# Side-chain replacements in a minibinder against a HicB-like antitoxin

The starting design was a 79-residue minibinder that laid two helices and a loop against its target, a bacterial HicB-like antitoxin domain-containing protein. All structures were computer models, and the binding outcomes were predicted from them, not measured.

Target sequence: MRYIYPAIIHEDPDGLWLEFPDLPGCQAFNDTLDALLSDAAEALECEIVESLAHGDTLPVPRPMASIPATDTSYPTLIRIDADLAKNTRSVKKTLTIPAWLNDRALARGVNFSKVLQEALVAKVV

Starting design: MRRTLRLSLRRIRAPLRRLANKAGFAGRRGVVVEIDPRPRDGRVDTTVTITALPETEPATARRLFARVEALVDIYRALQ

In silico complex, binder last:
């Protein structure tokens, strides 16, 4: 799933930082623009994945044109693909499946957890 | 100098990652930020301790303390 939000880059005396005006608390800090943009993408992904996992509605991104530039700050767009399967916290589930299906999956070396996670992600938006 | 901040987090992954990123940034500038998350009944009681090293320029320390405090205040409001 692709998400695009505007961000504001700030050039402070101590370094660079970035905030998302539609996502309070979603910020990144770094020394160079390249590292900052990498951190911003990670920050946005983490924010979206956690919000969706809790069943929250994401805010509608404001237009980038609504964000002015100043001598020390300017807008940019950050685009990411959010993948809920990247959530590393795991729980055990005990399930049953037909024996013929189990036998065929084992014969082909299927990773049951991976297949289940992908199917569930597709169902829970 | 030293400041201790406390907050209770219902969501934990994004806020803790943002605080950790800010802690790394501040630490490189002589302001140590320690984050101590403690799970409590479906929430995470988090203590954030900010310490400026003796050699840190006071203006730099003031700005970094203010930014950590501002971020903590945002998370308090979002809970």
């Amino acid at each position: 799933m692709r998400y695009i939000y505007p961000a504001i880059i700030h050039e402070d005396p101590d370094g660079l930082w970035l905030e998302f005006p539609d996502l309070p608390g979603c910020q990144a800090f770094n020394d160079t623009l390249d590292a900052l943009l990498s951190d911003a993408a990670e920050a946005l992904e983490c924010e979206i994945v956690e919000s969706l996992a809790h069943g929250d509605t994401l805010p509608v991104p404001r237009p980038m044109a609504s964000i002015p530039a100043t001598d020390t700050s300017y807008p940019t767009l950050i685009r990411i693909d959010a993948d809920l399967a990247k959530n590393t916290r795991s729980v055990k589930k005990t399930l049953t499946i037909p024996a013929w299906l189990n036998d065929r999956a084992l014969a082909r070396g299927v990773n049951f957890s991976k297949v289940l996670q992908e199917a569930l992600v597709a169902k829970v938006v | 100098m030293r400041r201790t901040l406390r907050l209770s987090l219902r969501r934990i992954r994004a806020p803790l990652r943002r605080l950790a990123n800010k802690a790394g940034f501040a630490g490189r500038r002589g302001v140590v930020v320690e984050i101590d998350p403690r799970p409590r009944d479906g929430r995470v009681d988090t203590t954030v301790t900010i310490t400026a090293l003796p050699e840190t320029e006071p203006a730099t320390a003031r700005r970094l303390f203010a930014r950590v405090e501002a971020l903590v205040d945002i998370y308090r409001a979002l809970q």

The binder's first helix ran from target Glu50 past Glu42 to the strand bearing Gln27 and Phe29. The loop before it lay against target Glu50 and His54. The second helix offered arginines to target Asp12 and Asp14, and hydrophobic side chains to the target loop at Pro24 and Gly25. Each mutant carried one replacement in the binder and was compared with the running best, initially the starting design.

## Phe25Gln

Phe25Gln ranked about level with the starting design and was not kept. In the first helix, phenylalanine had rested against target Asp14, Gly15, Phe29 and Asn30. Glutamine still touched Phe29 and hydrogen-bonded to the target backbone at Leu16 and Asn30. These bonds may have offset the lost packing, although contacts also shifted elsewhere.

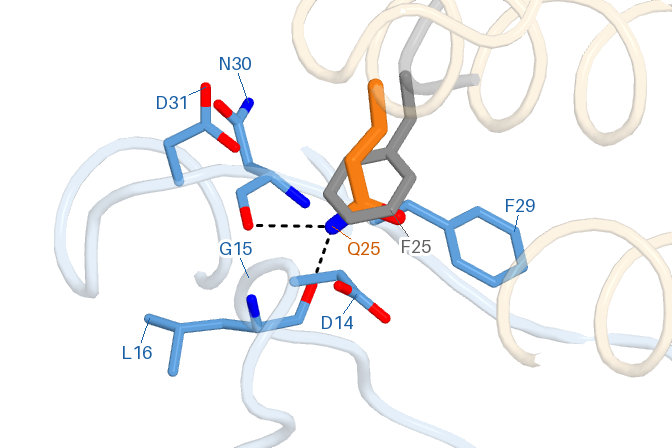
Phe25Gln near target Leu16, Phe29 and Asn30, with the old side chain gray, the new one orange and target residues blue. Each close-up shows one of several predicted models, with close polar atoms joined by dashes; the description keeps to bonds found in a majority of the models.

## Arg63Asn

Arg63Asn left the ranking essentially unchanged and was set aside. The second helix lost its salt bridge to target Asp14, and the shorter asparagine only grazed that residue and Asp12. This charge pair therefore appeared dispensable.

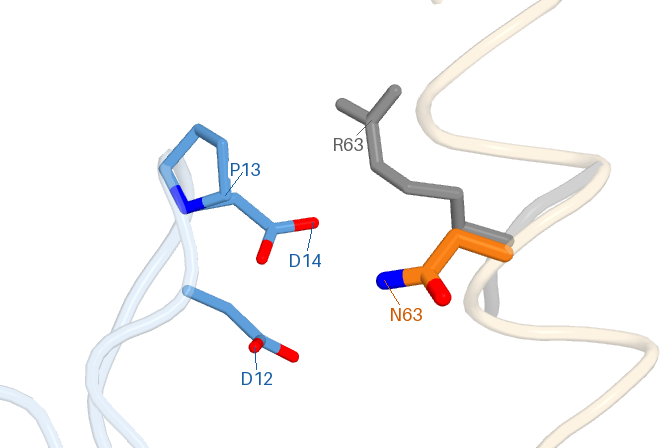
Arg63Asn beside target Asp12, Pro13 and Asp14.

## Arg11Asn

Arg11Asn ranked worse and was dropped. The loop arginine had lain against target Glu50 and His54, hydrogen-bonded to Ser51 and paired with Asp56. The mutant could not be placed reliably on the target, so the loss of arginine's reach and charge was only a possible explanation.

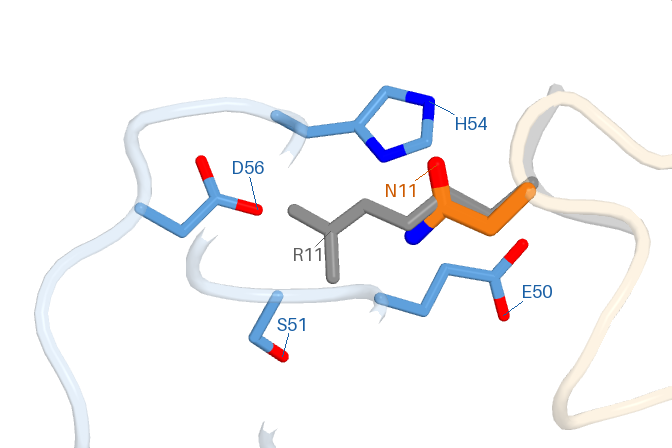
Arg11Asn overlaid on the earlier design's pose, near target Glu50, Ser51, His54 and Asp56.

## Phe25Ile

The calculation neither favored nor disfavored Phe25Ile, and phenylalanine stayed. Isoleucine preserved the packing against target Phe29 and Asn30 but gave up Asp14 and Gly15. Together with the glutamine mutant, this suggested that the position did not require an aromatic ring.

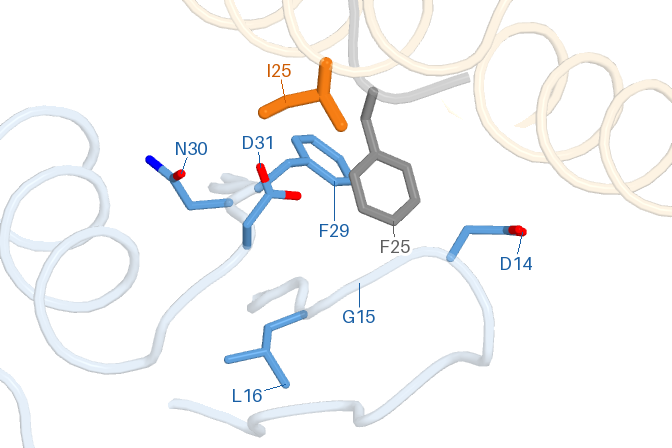
Phe25Ile with target Asp14, Gly15, Phe29 and Asn30.

## Leu71Ser

Leu71Ser was predicted to impair binding and was discarded. Leucine in the second helix had covered target Gly25, whereas serine hydrogen-bonded to Gln27. Binder Arg18 also shifted, leaving target Gln27, Glu42 and Ala43 for Gly25 and Cys26. The new hydrogen bond apparently could not repay the lost hydrophobic cover and the accompanying rearrangement.

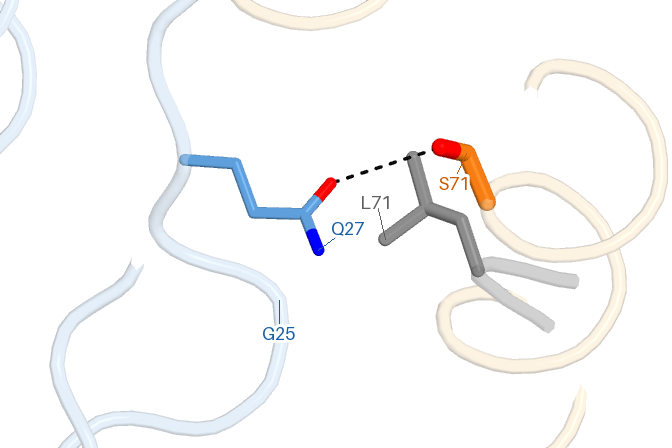
Leu71Ser next to target Gly25 and Gln27.

## Ile74Phe

Ile74Phe was inferior by the score and was not retained. Isoleucine in the second helix had sat against target Pro24. The larger, rigid ring may have fitted poorly against this loop, but the modeled complex was too uncertain to confirm that.

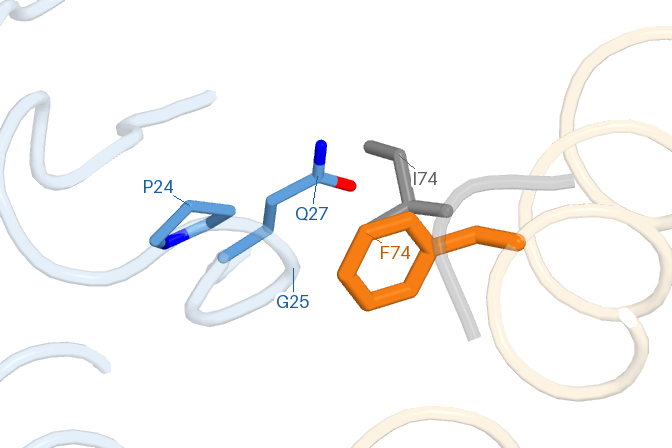
Ile74Phe near target Pro24, Gly25 and Gln27.

## Leu5Val

Leu5Val made no appreciable difference to the ranking and was not adopted. Neither side chain at this position in the binder's first strand made consistent contact with the target, and valine preserved the site's hydrophobic character.

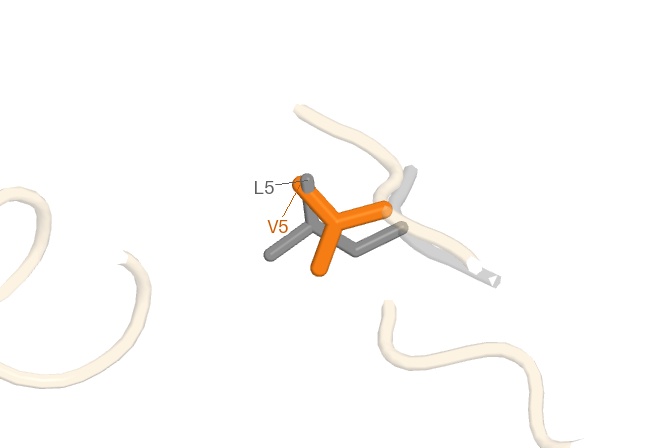
Leu5Val, with no target residue close enough to be drawn.

## Arg67Ile

Arg67Ile was strongly disfavored by the calculation, leaving the starting design as the running best. From the second helix, arginine had formed a salt bridge with target Asp12 and leaned against Trp17. Short, uncharged isoleucine probably could not fill both roles, although no dependable arrangement of this complex emerged.

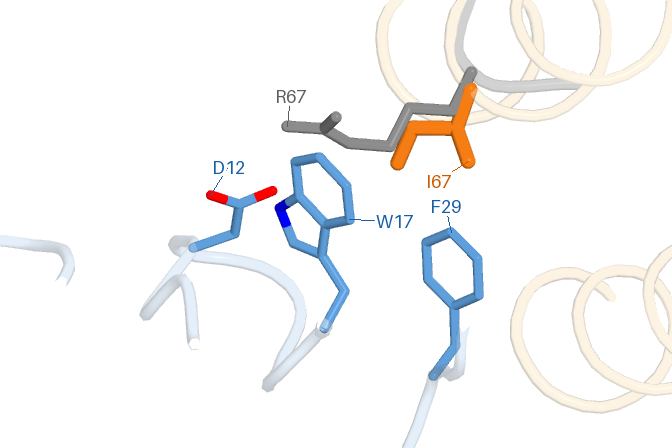
Arg67Ile overlaid on the earlier design's pose, with target Asp12, Trp17 and Phe29.

## Arg18Val

Arg18Val ranked far higher and became the running best. Arginine in the first helix had hydrogen-bonded to the backbone of target Gln27, paired with Glu42 and touched Ala43. Valine simply nestled against target Gln27 and Phe29.

A charged group must shed water to enter an interface, and its new bonds do not always repay that cost. A compact hydrophobic side chain probably suited this site better, even though it gave up a salt bridge.

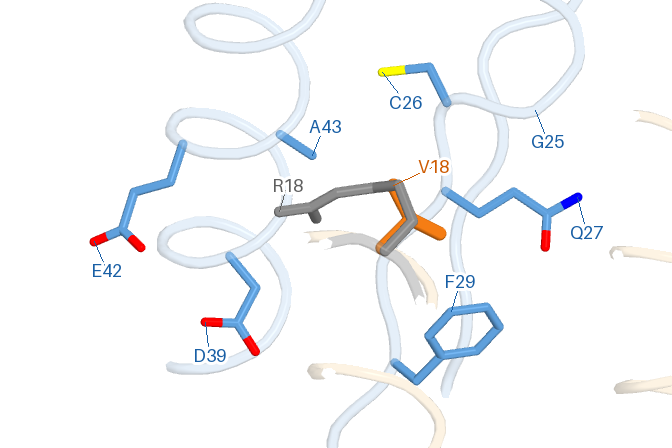
Arg18Val among target Gln27, Phe29, Glu42 and Ala43.

## Leu64Pro

Leu64Pro ranked far lower than the new running best and was rejected. Leucine had only brushed target Asp14, so lost contact hardly explained the result, and the mutant's placement was uncertain. Proline lacks the backbone amide hydrogen used in helical hydrogen bonding, and it probably disrupted the second helix.

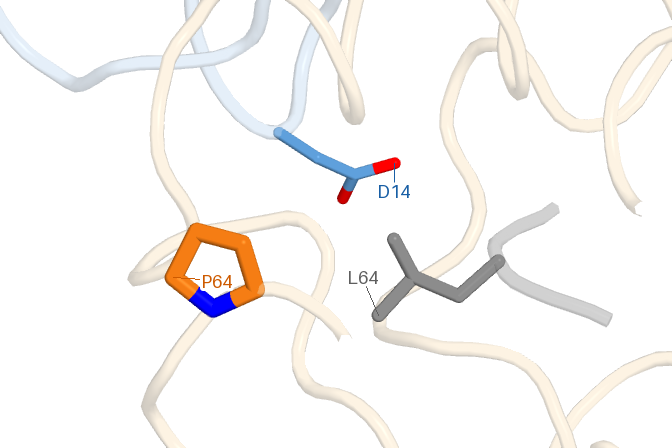
Leu64Pro overlaid on the earlier design's pose, beside target Asp14.

## Ile74Val

Ile74Val was comparable by the score, and isoleucine stayed. Valine maintained the contact with target Pro24, while binder Leu71 gained one with target Phe29. Taken with the phenylalanine mutant, this suggested that the site tolerated a smaller side chain more readily than a larger one.

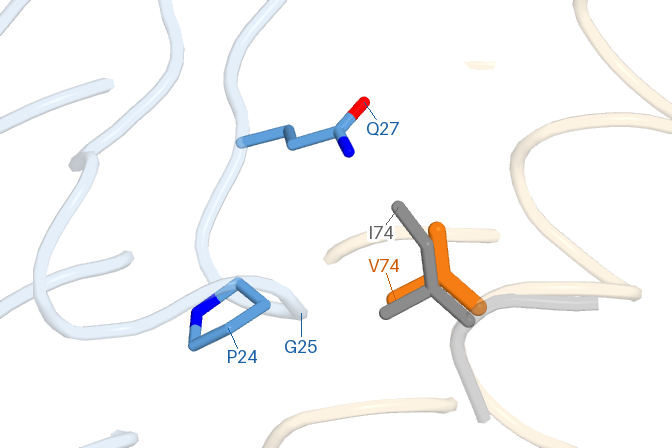
Ile74Val near target Pro24, Gly25 and Gln27.

## Arg13Lys

Arg13Lys was predicted to leave binding much the same and was not kept. At the start of the first helix, both residues hydrogen-bonded to target Glu50 through their backbone, an interaction that did not depend on the arginine side chain.

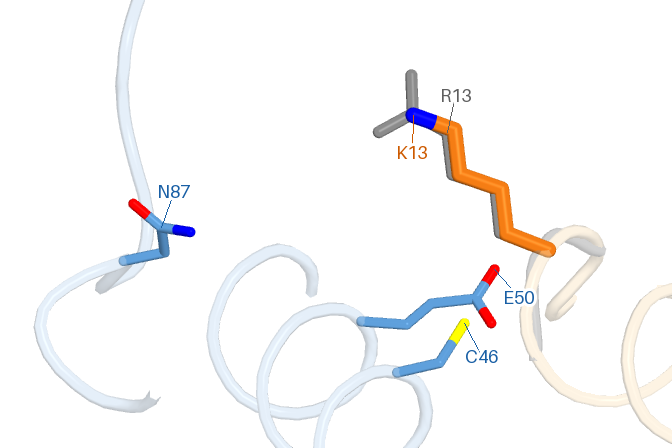
Arg13Lys with target Cys46, Glu50 and Asn87.

## Arg11Asp

Arg11Asp ranked alongside the running best without displacing it. In this background, arginine had paired with target Glu47 and hydrogen-bonded to Ser51. Aspartate lost these bonds and brought a negative charge near target Glu50, though it still touched Glu50 and His54. Binder Ile12 also lost its backbone bond to target Glu50. New contacts may have compensated, including binder Arg10 against target His54 and a salt bridge from binder Arg17 to target Asp39.

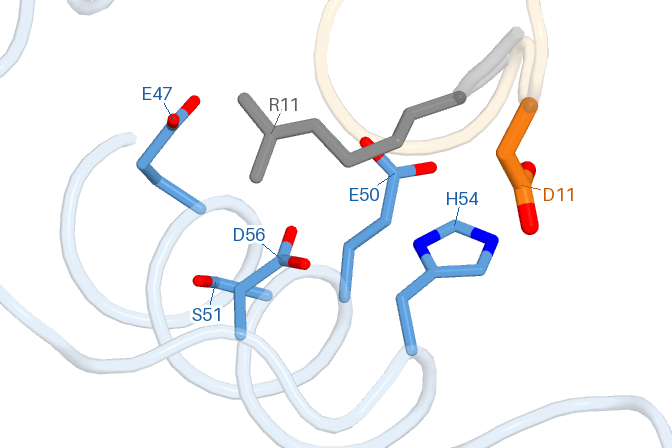
Arg11Asp near target Glu47, Glu50, Ser51 and His54.

## Lys22Leu

Lys22Leu was predicted to improve binding and joined Arg18Val in the running best. Both side chains reached from the first helix to target Phe29, but leucine probably gave the ring a better hydrophobic partner, with no charge to keep solvated. Binder Arg67 also came into contact with that ring, while binder Leu78 lost touch with target Pro24.

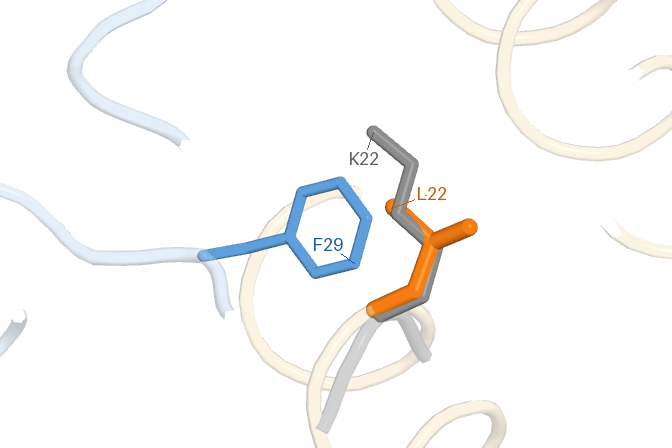
Lys22Leu beside target Phe29.

## Arg28Glu

Arg28Glu had little effect on the ranking and was not carried forward. A salt bridge from the first helix to target Asp31 gave way to neighboring negative charges, while binder Arg11 gained a hydrogen bond to target Ser51. The contacts did not clearly explain why the reversal was tolerated.

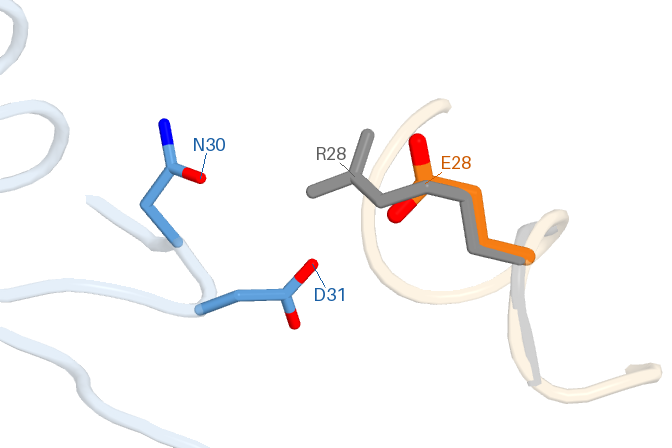
Arg28Glu next to target Asn30 and Asp31.

## Arg11Asn with Val18 and Leu22 present

This time Arg11Asn ranked about the same as the running best, which kept its arginine. Asparagine gave up target Ser51 and Asp56 but stayed against Glu50 and His54, hydrogen-bonding to the latter. The same replacement had been disfavored in the starting design, so the altered first helix may have made the binder less dependent on this loop.

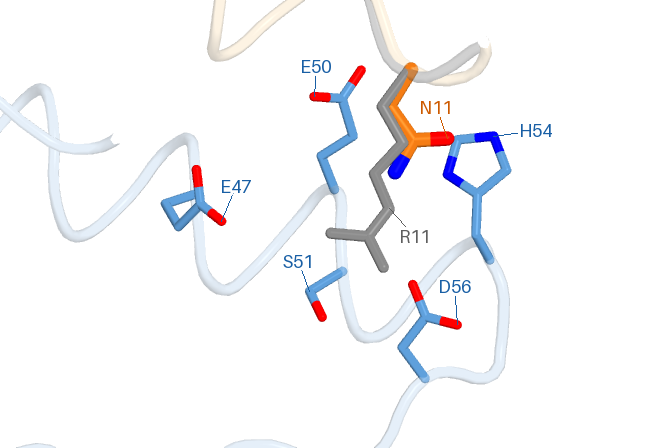
Arg11Asn with target Glu50, Ser51, His54 and Asp56.

## Val18Ile

The calculation showed no clear preference for Val18Ile, so valine remained. In the running best, valine touched target Gln27, and isoleucine extended this to Cys26 and Ala43. Either branched hydrophobic residue seemed sufficient, and the extra contact brought no evident advantage.

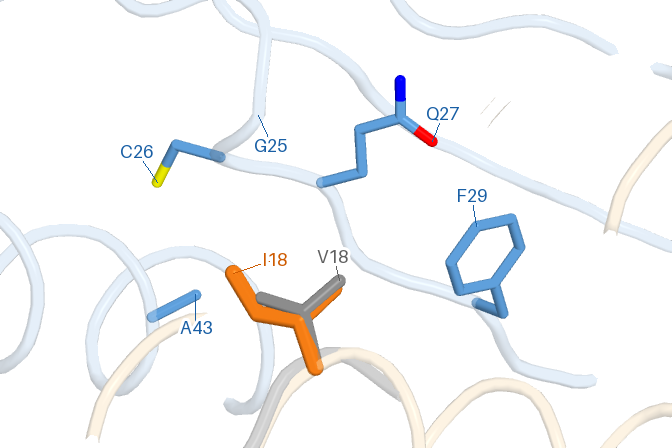
Val18Ile among target Cys26, Gln27, Phe29 and Ala43.

## Arg29Lys

Arg29Lys was roughly equal by the score and was not adopted. Lysine in the first helix lost arginine's packing against target Asp14 but retained the hydrogen bond to its backbone and the salt bridge to target Asp31. Either positive side chain apparently served.

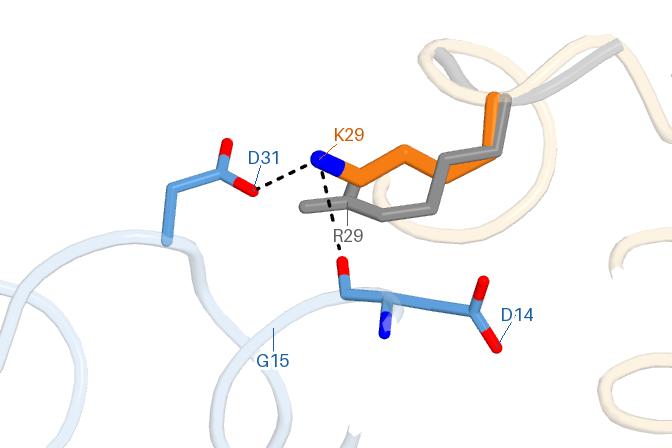
Arg29Lys near target Asp14, Gly15 and Asp31.

## Ala14Tyr

Ala14Tyr produced no clear change in rank and was left out. Like alanine, tyrosine near the start of the first helix touched target Cys46 and bonded to Glu50 through its backbone. It also reached target Glu47, while binder Arg11 lost contact with target Ser51. The site seemed to have room for a ring without needing one.

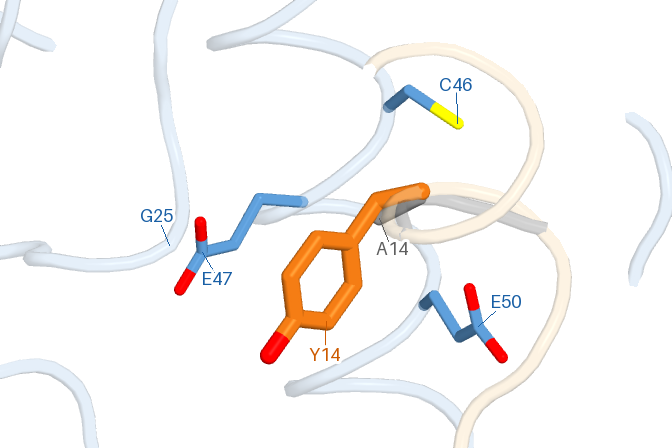
Ala14Tyr beside target Cys46, Glu47 and Glu50.

## The resulting design

The best design overall carried Arg18Val and Lys22Leu, and it ranked far better than the start. Its interface was predicted with confidence.

Final sequence: MRRTLRLSLRRIRAPLRVLANLAGFAGRRGVVVEIDPRPRDGRVDTTVTITALPETEPATARRLFARVEALVDIYRALQ

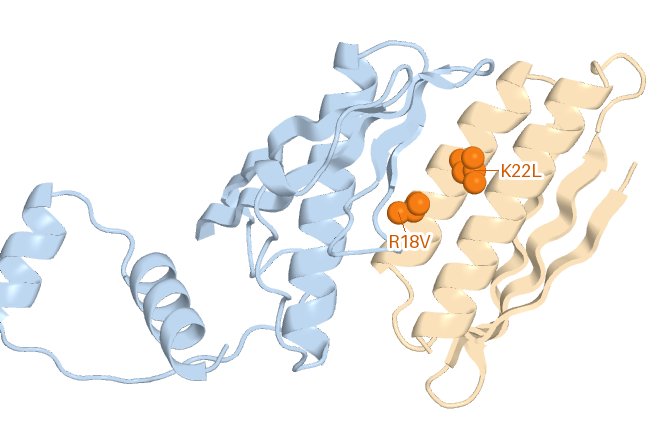
The whole final complex, with the target pale blue, the binder pale orange, and binder Val18 and Leu22 as orange spheres.

## What this target wants from a binder

The predictions favored hydrophobic side chains facing the target strand at Gln27 and Phe29: valine or isoleucine at binder position 18, and leucine at 22. In the second helix, they favored Arg67 against target Asp12 and Trp17, Leu71 near target Gly25 and Gln27, and isoleucine or valine at 74 against target Pro24.

Other binder positions were more permissive. Position 25 accepted glutamine or isoleucine, and positions 13 and 14 kept their backbone bonds to target Glu50 when replaced. Despite the target's many acidic residues, the salt bridges from binder positions 28 and 63 were individually dispensable, and lysine served at 29. Binder Arg11 mattered in the starting design but was replaceable in those carrying Val18.

By these predictions, the binder residues to avoid were the long, positive side chains at 18 and 22, isoleucine at 67, a small polar residue at 71, a bulky ring at 74, and proline within the second helix at 64.